Q: What are we looking at? The target is a putative acetyltransferase from Pseudomonadota: MIQIRNEIRPIRNEDTETLVAIWLEASQFAHSFLGQERLQLQSEQVRDIYLKQAENWVILENGQPAGFIGLMDQFIGGLFIDTKIHGKGLGRQLLDHALELKKTLSLEVYALNTQAHSFYLRNGFTETARDPQDGEGLPFEVIHMSRDL

The starting design is a 92-residue minibinder: MSLEEFVIIVKKRRMEELEKLMKELEKKAEENKGKTEKKQEIVDNSVEVIRLIRKLAEKTYSNGEVFSEMFTNLYPFYVRLLKKLIRELEED

Predicted complex (target, then binder):
Amino acid sequence: MIQIRNEIRPIRNEDTETLVAIWLEASQFAHSFLGQERLQLQSEQVRDIYLKQAENWVILENGQPAGFIGLMDQFIGGLFIDTKIHGKGLGRQLLDHALELKKTLSLEVYALNTQAHSFYLRNGFTETARDPQDGEGLPFEVIHMSRDL
Amino acid sequence: MSLEEFVIIVKKRRMEELEKLMKELEKKAEENKGKTEKKQEIVDNSVEVIRLIRKLAEKTYSNGEVFSEMFTNLYPFYVRLLKKLIRELEED
Repeated sequence: MIQIRNEIRPIRNEDTETLVAIWLEASQFAHSFLGQERLQLQSEQVRDIYLKQAENWVILENGQPAGFIGLMDQFIGGLFIDTKIHGKGLGRQLLDHALELKKTLSLEVYALNTQAHSFYLRNGFTETARDPQDGEGLPFEVIHMSRDL
Repeated sequence: MSLEEFVIIVKKRRMEELEKLMKELEKKAEENKGKTEKKQEIVDNSVEVIRLIRKLAEKTYSNGEVFSEMFTNLYPFYVRLLKKLIRELEED
């Protein structure tokens, strides 16, 4: 069976509010421990800094933005998929695109985010280190991962 | 040491590293001001990035831990961004 590949393109200015909404909903599922007020404040940084400064690639579903991956060189700053779209391999397609561009990828993921951790393992990433605390020193373990093409 | 005391120490170290990088970037931006159109574009972006990061630092004092949560979630990105801008200003 031949699979249809979704279009992937660089971010455009008109994508901004849609991508912030995708980020916010995905983060509410994955990082509920942060609380809604904190997530809303983070959305300003995503809008004003992250989406402008990172190398962002947008994946489309039926002509509409459905997810994105943000890169700083070979580091994945984030990979976010519209929570309402399931089973279409959008995250894997974005990873494959980024890997082809960069040849090596690295990232950090909370151990408590078991879905993301498992997703990266299934997609050929390996653990390179673990920090027993997050960047604030709270006992939220952070897993460093990498993959080479 | 309590969890709160440890968090304060780590937060202070993160803030000091970012401030050190921002001061270095400010110096490089001033040295490259007006050199070329390409360099001036990097200077303008660097000034804007620094302003935004510092503005976030000011917002958190009345909200307590909100800034530290935002910093922690995006800290590796900010470090990489500041270092990238410094490198771009150093290149001929």

A: The site spans target helices, strands and loops, mixing hydrophobic, polar and charged side chains. Every structure and binding verdict here comes from prediction, not measurement. Each step is compared with the incumbent, the best design so far. Residues belong to the binder unless labelled as the target's.

Q: What does F71D do?

A: F71, in helix 3, has no steady target contact. The substitution is predicted to be neutral and is not kept. The aspartate finds no steady partner either.

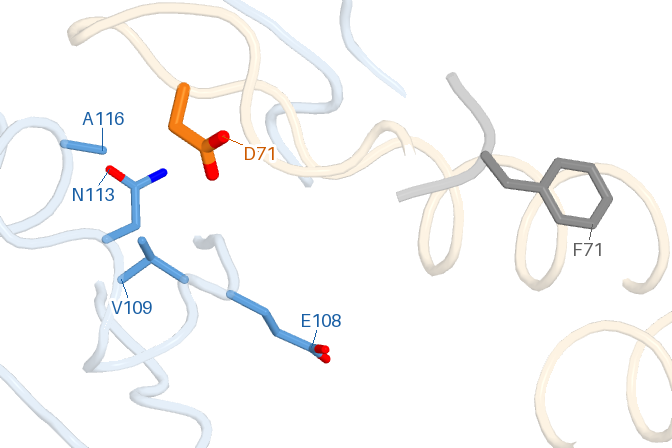
F71D near target E108, V109, N113 and A116, with the old binder overlaid on the new pose (old side chain gray, new orange, target residues blue). In every panel, a dashed line is a polar contact in that particular model; only those that persist from model to model count as bonds in the text.

Q: And V49A with L52I?

A: In helix 2, V49 rests against target Q53 and L52 against target I49. This variant is a far poorer predicted binder, with no reliable pose. Shrinking one side chain and reshaping the other may spoil the fit, but their effects cannot be separated.

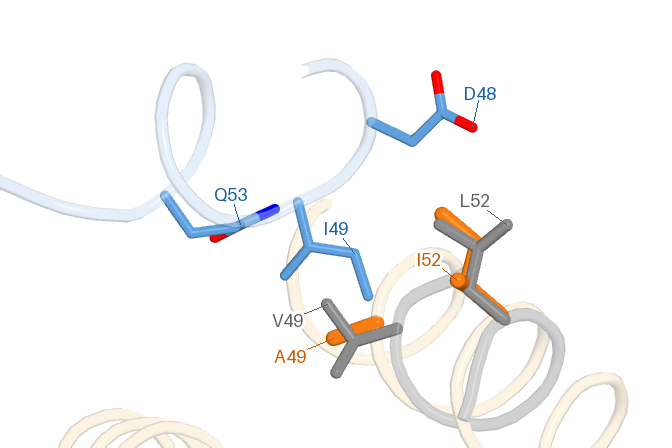
V49A and L52I with target D48, I49 and Q53.

Q: What about F77R?

A: F77, in helix 3, nestles among target Y50, Q53, A54 and M72. Arginine is expected to hurt badly. The binder can no longer be placed with confidence, probably because a charge suits this largely hydrophobic patch poorly.

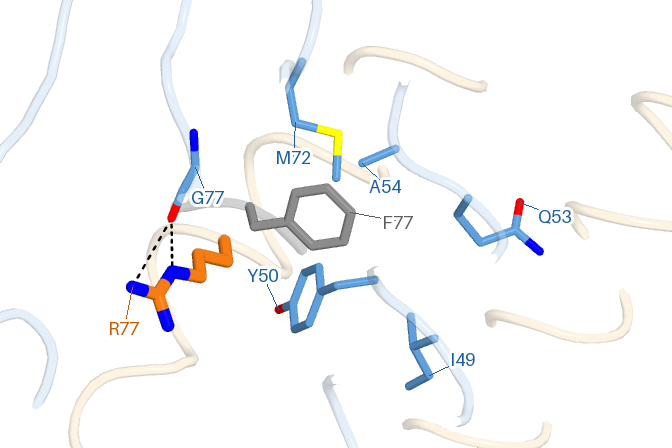
F77R with target Y50, Q53, A54 and M72.

Q: What happens with the charge reversal E41K?

A: E41, in helix 2, makes no lasting contact. The modelled interaction is about the same, so the incumbent stays. Lysine also sits clear of the target.

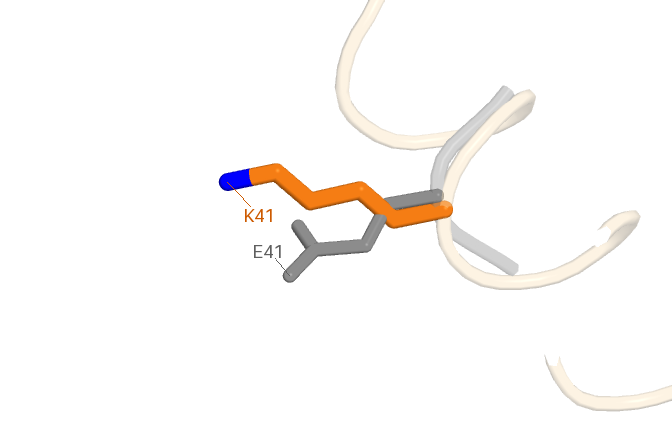
E41K, with no target residue close enough to draw.

Q: How does R80Y fare?

A: R80, in helix 3, leans on target F75. Tyrosine is predicted to be neutral and is set aside. In a shifted pose it meets target M72 and hydrogen-bonds to target D73, while P76 loses target F75 and L81 loses target M72. Gains and losses may cancel.

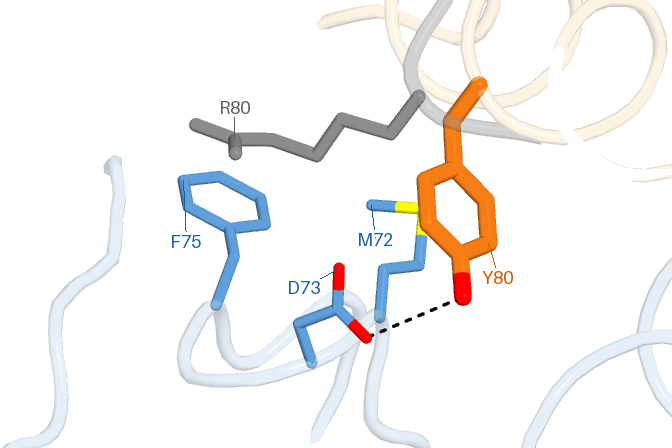
R80Y with target M72, D73 and F75.

Q: And L56Y?

A: L56, in helix 2, touches target Q45. The modelled interaction gets stronger, and this becomes the incumbent. The pose shifts, with tyrosine lying across target E44, Q45, D48 and I49 and hydrogen-bonding to that aspartate. The likely gain is a ring covering more of the target helix, anchored by its hydroxyl.

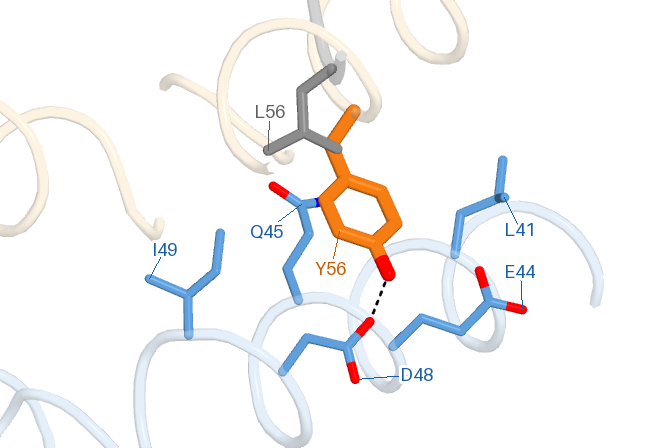
L56Y with target E44, Q45, D48 and I49.

Q: What about L52F, one turn away?

A: L52 now contacts target D48 and I49. The substitution is predicted to be deleterious. Phenylalanine keeps both partners, but Y56 loses its packing against target D48, suggesting that the extra bulk disturbs its neighbour.

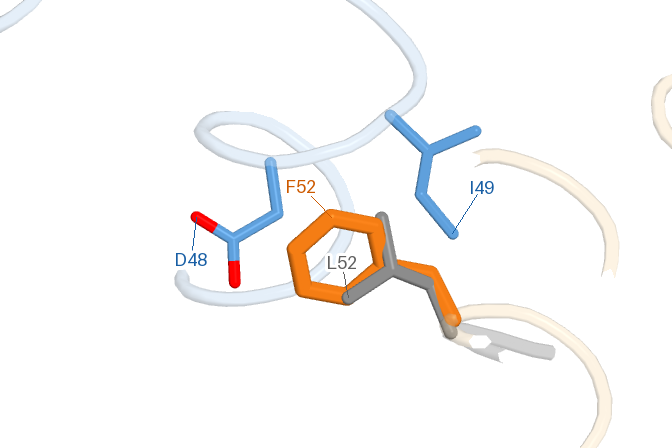
L52F with target D48 and I49.

Q: What does R80W do?

A: In the incumbent, R80 touches target F75 and forms a salt bridge with target E108. Tryptophan gives a better predicted binder and is kept alongside Y56. It lies against target A54 and M72 and hydrogen-bonds to target D73. As the pose shifts, F77 gains target I49, while L81 loses target M72 and R87 its salt bridge to target D73. The broad indole and its NH donor apparently outweigh the losses.

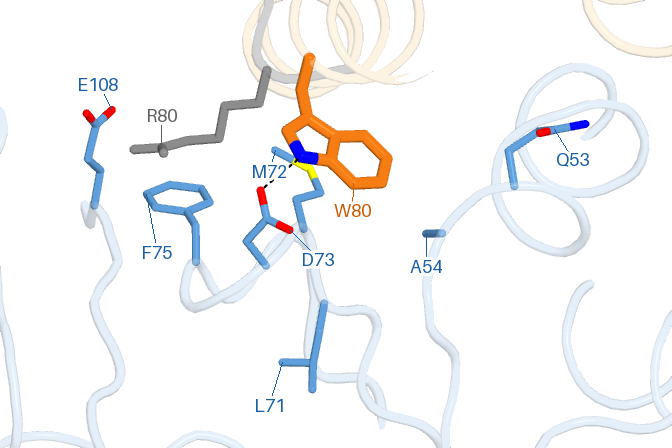
R80W with target A54, M72, D73, F75 and E108.

Q: And P76D with F77V?

A: In helix 3, P76 grazes target M72, while F77 contacts target I49, Y50, Q53 and M72. The modelled interaction gets much weaker. Aspartate has no steady partner, and valine retains only target Y50 and M72. The shifted pose brings M70, F71 and T72 new contacts, which seemingly cannot compensate.

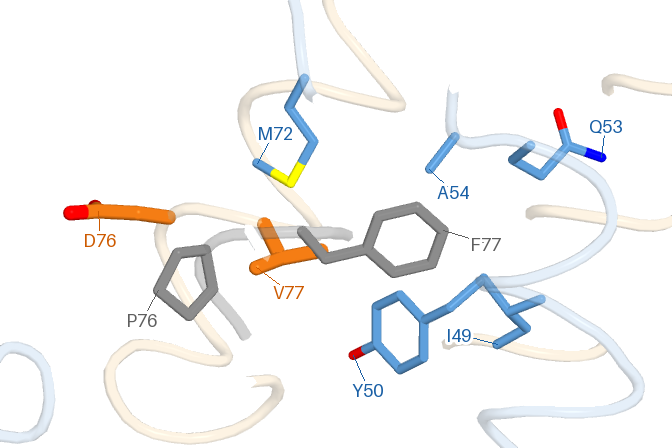
P76D and F77V with target I49, Y50, Q53 and M72.

Q: What if F77V comes with V7L instead?

A: V7, in helix 1, touches target L138, and F77 sits as before. This pair is expected to hurt. Leucine keeps the same partner, whereas V77 again loses target I49 and Q53. That points to the missing ring, although F77V is not isolated here.

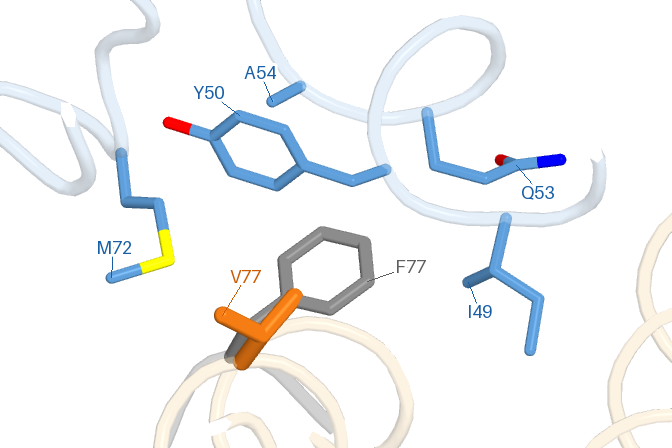
F77V with target I49, Y50, Q53 and M72.

Q: How about F67Y with W80I?

A: Loop residue F67 brushes target E136, and W80 engages target A54, M72 and D73. The result is a poorer predicted binder. Y67 has no steady contact, and I80 touches target M72 and F75 in a shifted pose. T72 gains a hydrogen bond to target Y110 and L81 regains target M72. Losing the indole and its hydrogen bond may cost more, but either substitution could contribute.

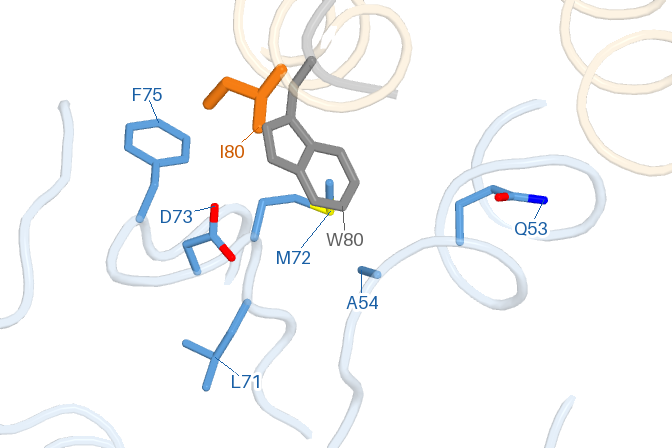
W80I with target A54, M72, D73 and F75.

Q: And F67P alone?

A: F67 has only that glancing contact with target E136. Proline is expected neither to help nor to hurt, and is not kept. It just skims target L34, so little seems to rest on this side chain here.

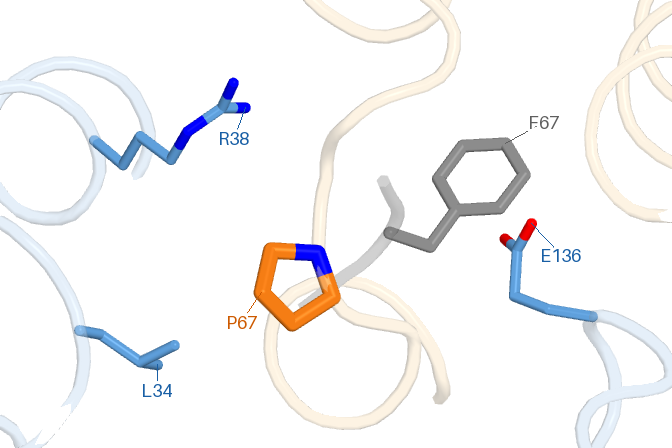
F67P with target L34, R38 and E136.

Q: What does E69H do?

A: E69, in helix 3, lies against target Y110. Predicted binding is essentially unchanged, and the incumbent stands. Histidine grazes target R38 while T72 picks up target E136, perhaps an even trade.

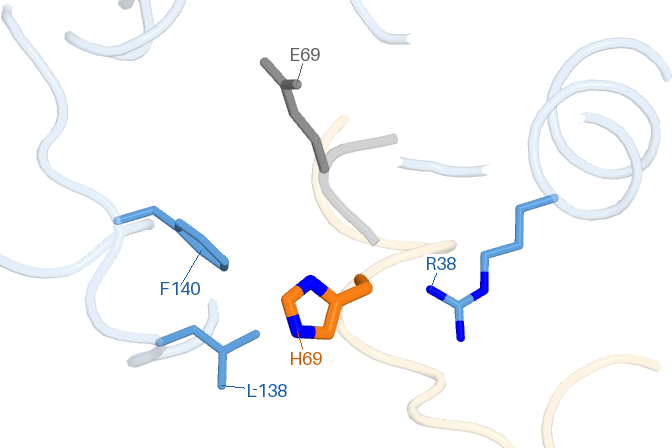
E69H with target R38, L138 and F140, the old binder overlaid on the new pose.

Q: What about Y78S?

A: Y78, in helix 3, hydrogen-bonds to target Q45 and presses on target I49. Serine is predicted to be strongly deleterious. It holds neither contact, presumably being too short. The pose shifts, and although F67 gains target H31, R14 loses a hydrogen bond to the backbone of target G135 and K59 its salt bridge with target E44.

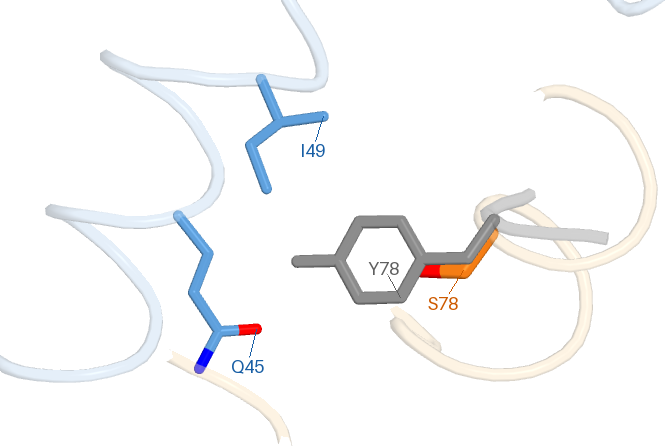
Y78S with target Q45 and I49.

Q: How does F77W fare?

A: F77 is seated among target I49, Y50, Q53 and M72. With tryptophan, the modelled interaction gets weaker. The larger ring touches target Y50, A54 and M72 but gives up target I49 and Q53, and W80 loses target A54. The two indoles may compete for room.

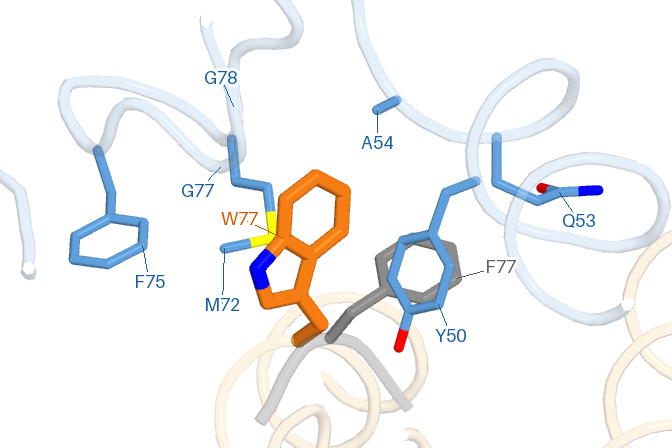
F77W with target Y50, Q53, A54 and M72.

Q: And E65D?

A: Loop residue E65 forms a salt bridge with target R38. The step is predicted to be neutral, leaving the incumbent in place. Aspartate sits against the same arginine and preserves the bridge, so the shorter acid appears sufficient.

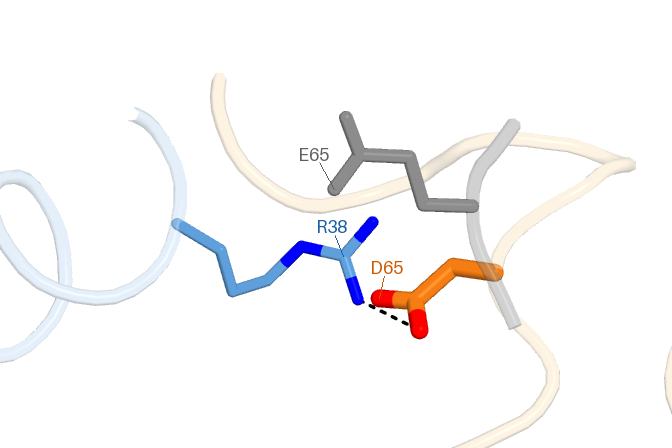
E65D with target R38.

Q: What about F71D with P76K?

A: In helix 3, F71 lightly touches target Q42 and E136, and P76 grazes target M72. This is a far better predicted binder and becomes the incumbent. D71 forms a salt bridge with target R38 and a hydrogen bond to target Q42, while K76 pairs with target E108. L3, V10 and F67 gain target F140, L138 and Y110, respectively; R14, K59 and W80 lose their links to target G135, E44 and A54.

Matching charges probably explain the gain. F71D alone is neutral in the starting design, but that background differs, so neither substitution can take sole credit.

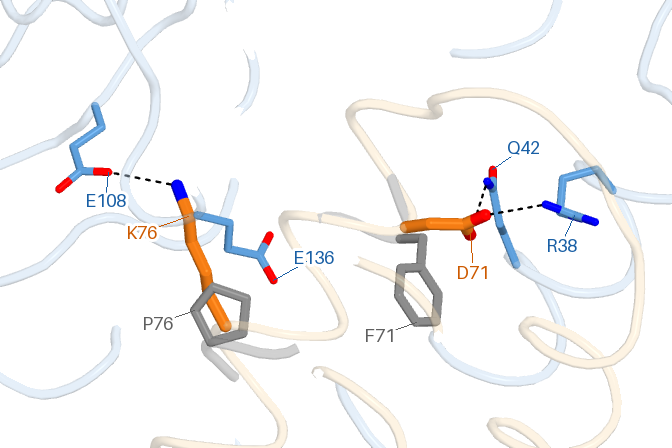
F71D and P76K with target R38, Q42, E108 and E136.

Q: Which design comes out best overall?

A: The one carrying L56Y, F71D, P76K and R80W, a far better predicted binder than the start: MSLEEFVIIVKKRRMEELEKLMKELEKKAEENKGKTEKKQEIVDNSVEVIRLIRKYAEKTYSNGEVFSEMDTNLYKFYVWLLKKLIRELEED

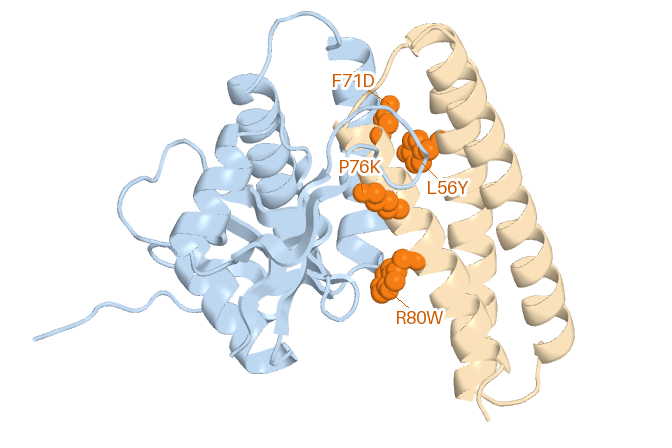
The final complex, with the target pale blue, the binder pale orange and side chains that differ from the start as orange spheres.

Q: What does this target want from a binder?

A: The predictions favor well-fitted aromatics on helices 2 and 3: phenylalanine at 77 against target I49, Y50, Q53 and M72, tyrosine at 78 bonding to target Q45, tyrosine at 56 bonding to target D48, and tryptophan at 80 covering target M72 and bonding to target D73. Around these, they favor aspartate at 71 together with lysine at 76, facing target R38 and E108.

They disfavor serine at 78, phenylalanine at 52, and arginine or tryptophan at 77. Also best avoided are V49A with L52I, F67Y with W80I, and both pairs containing F77V. The single substitutions at 41, 65, 67 and 69 make little predicted difference.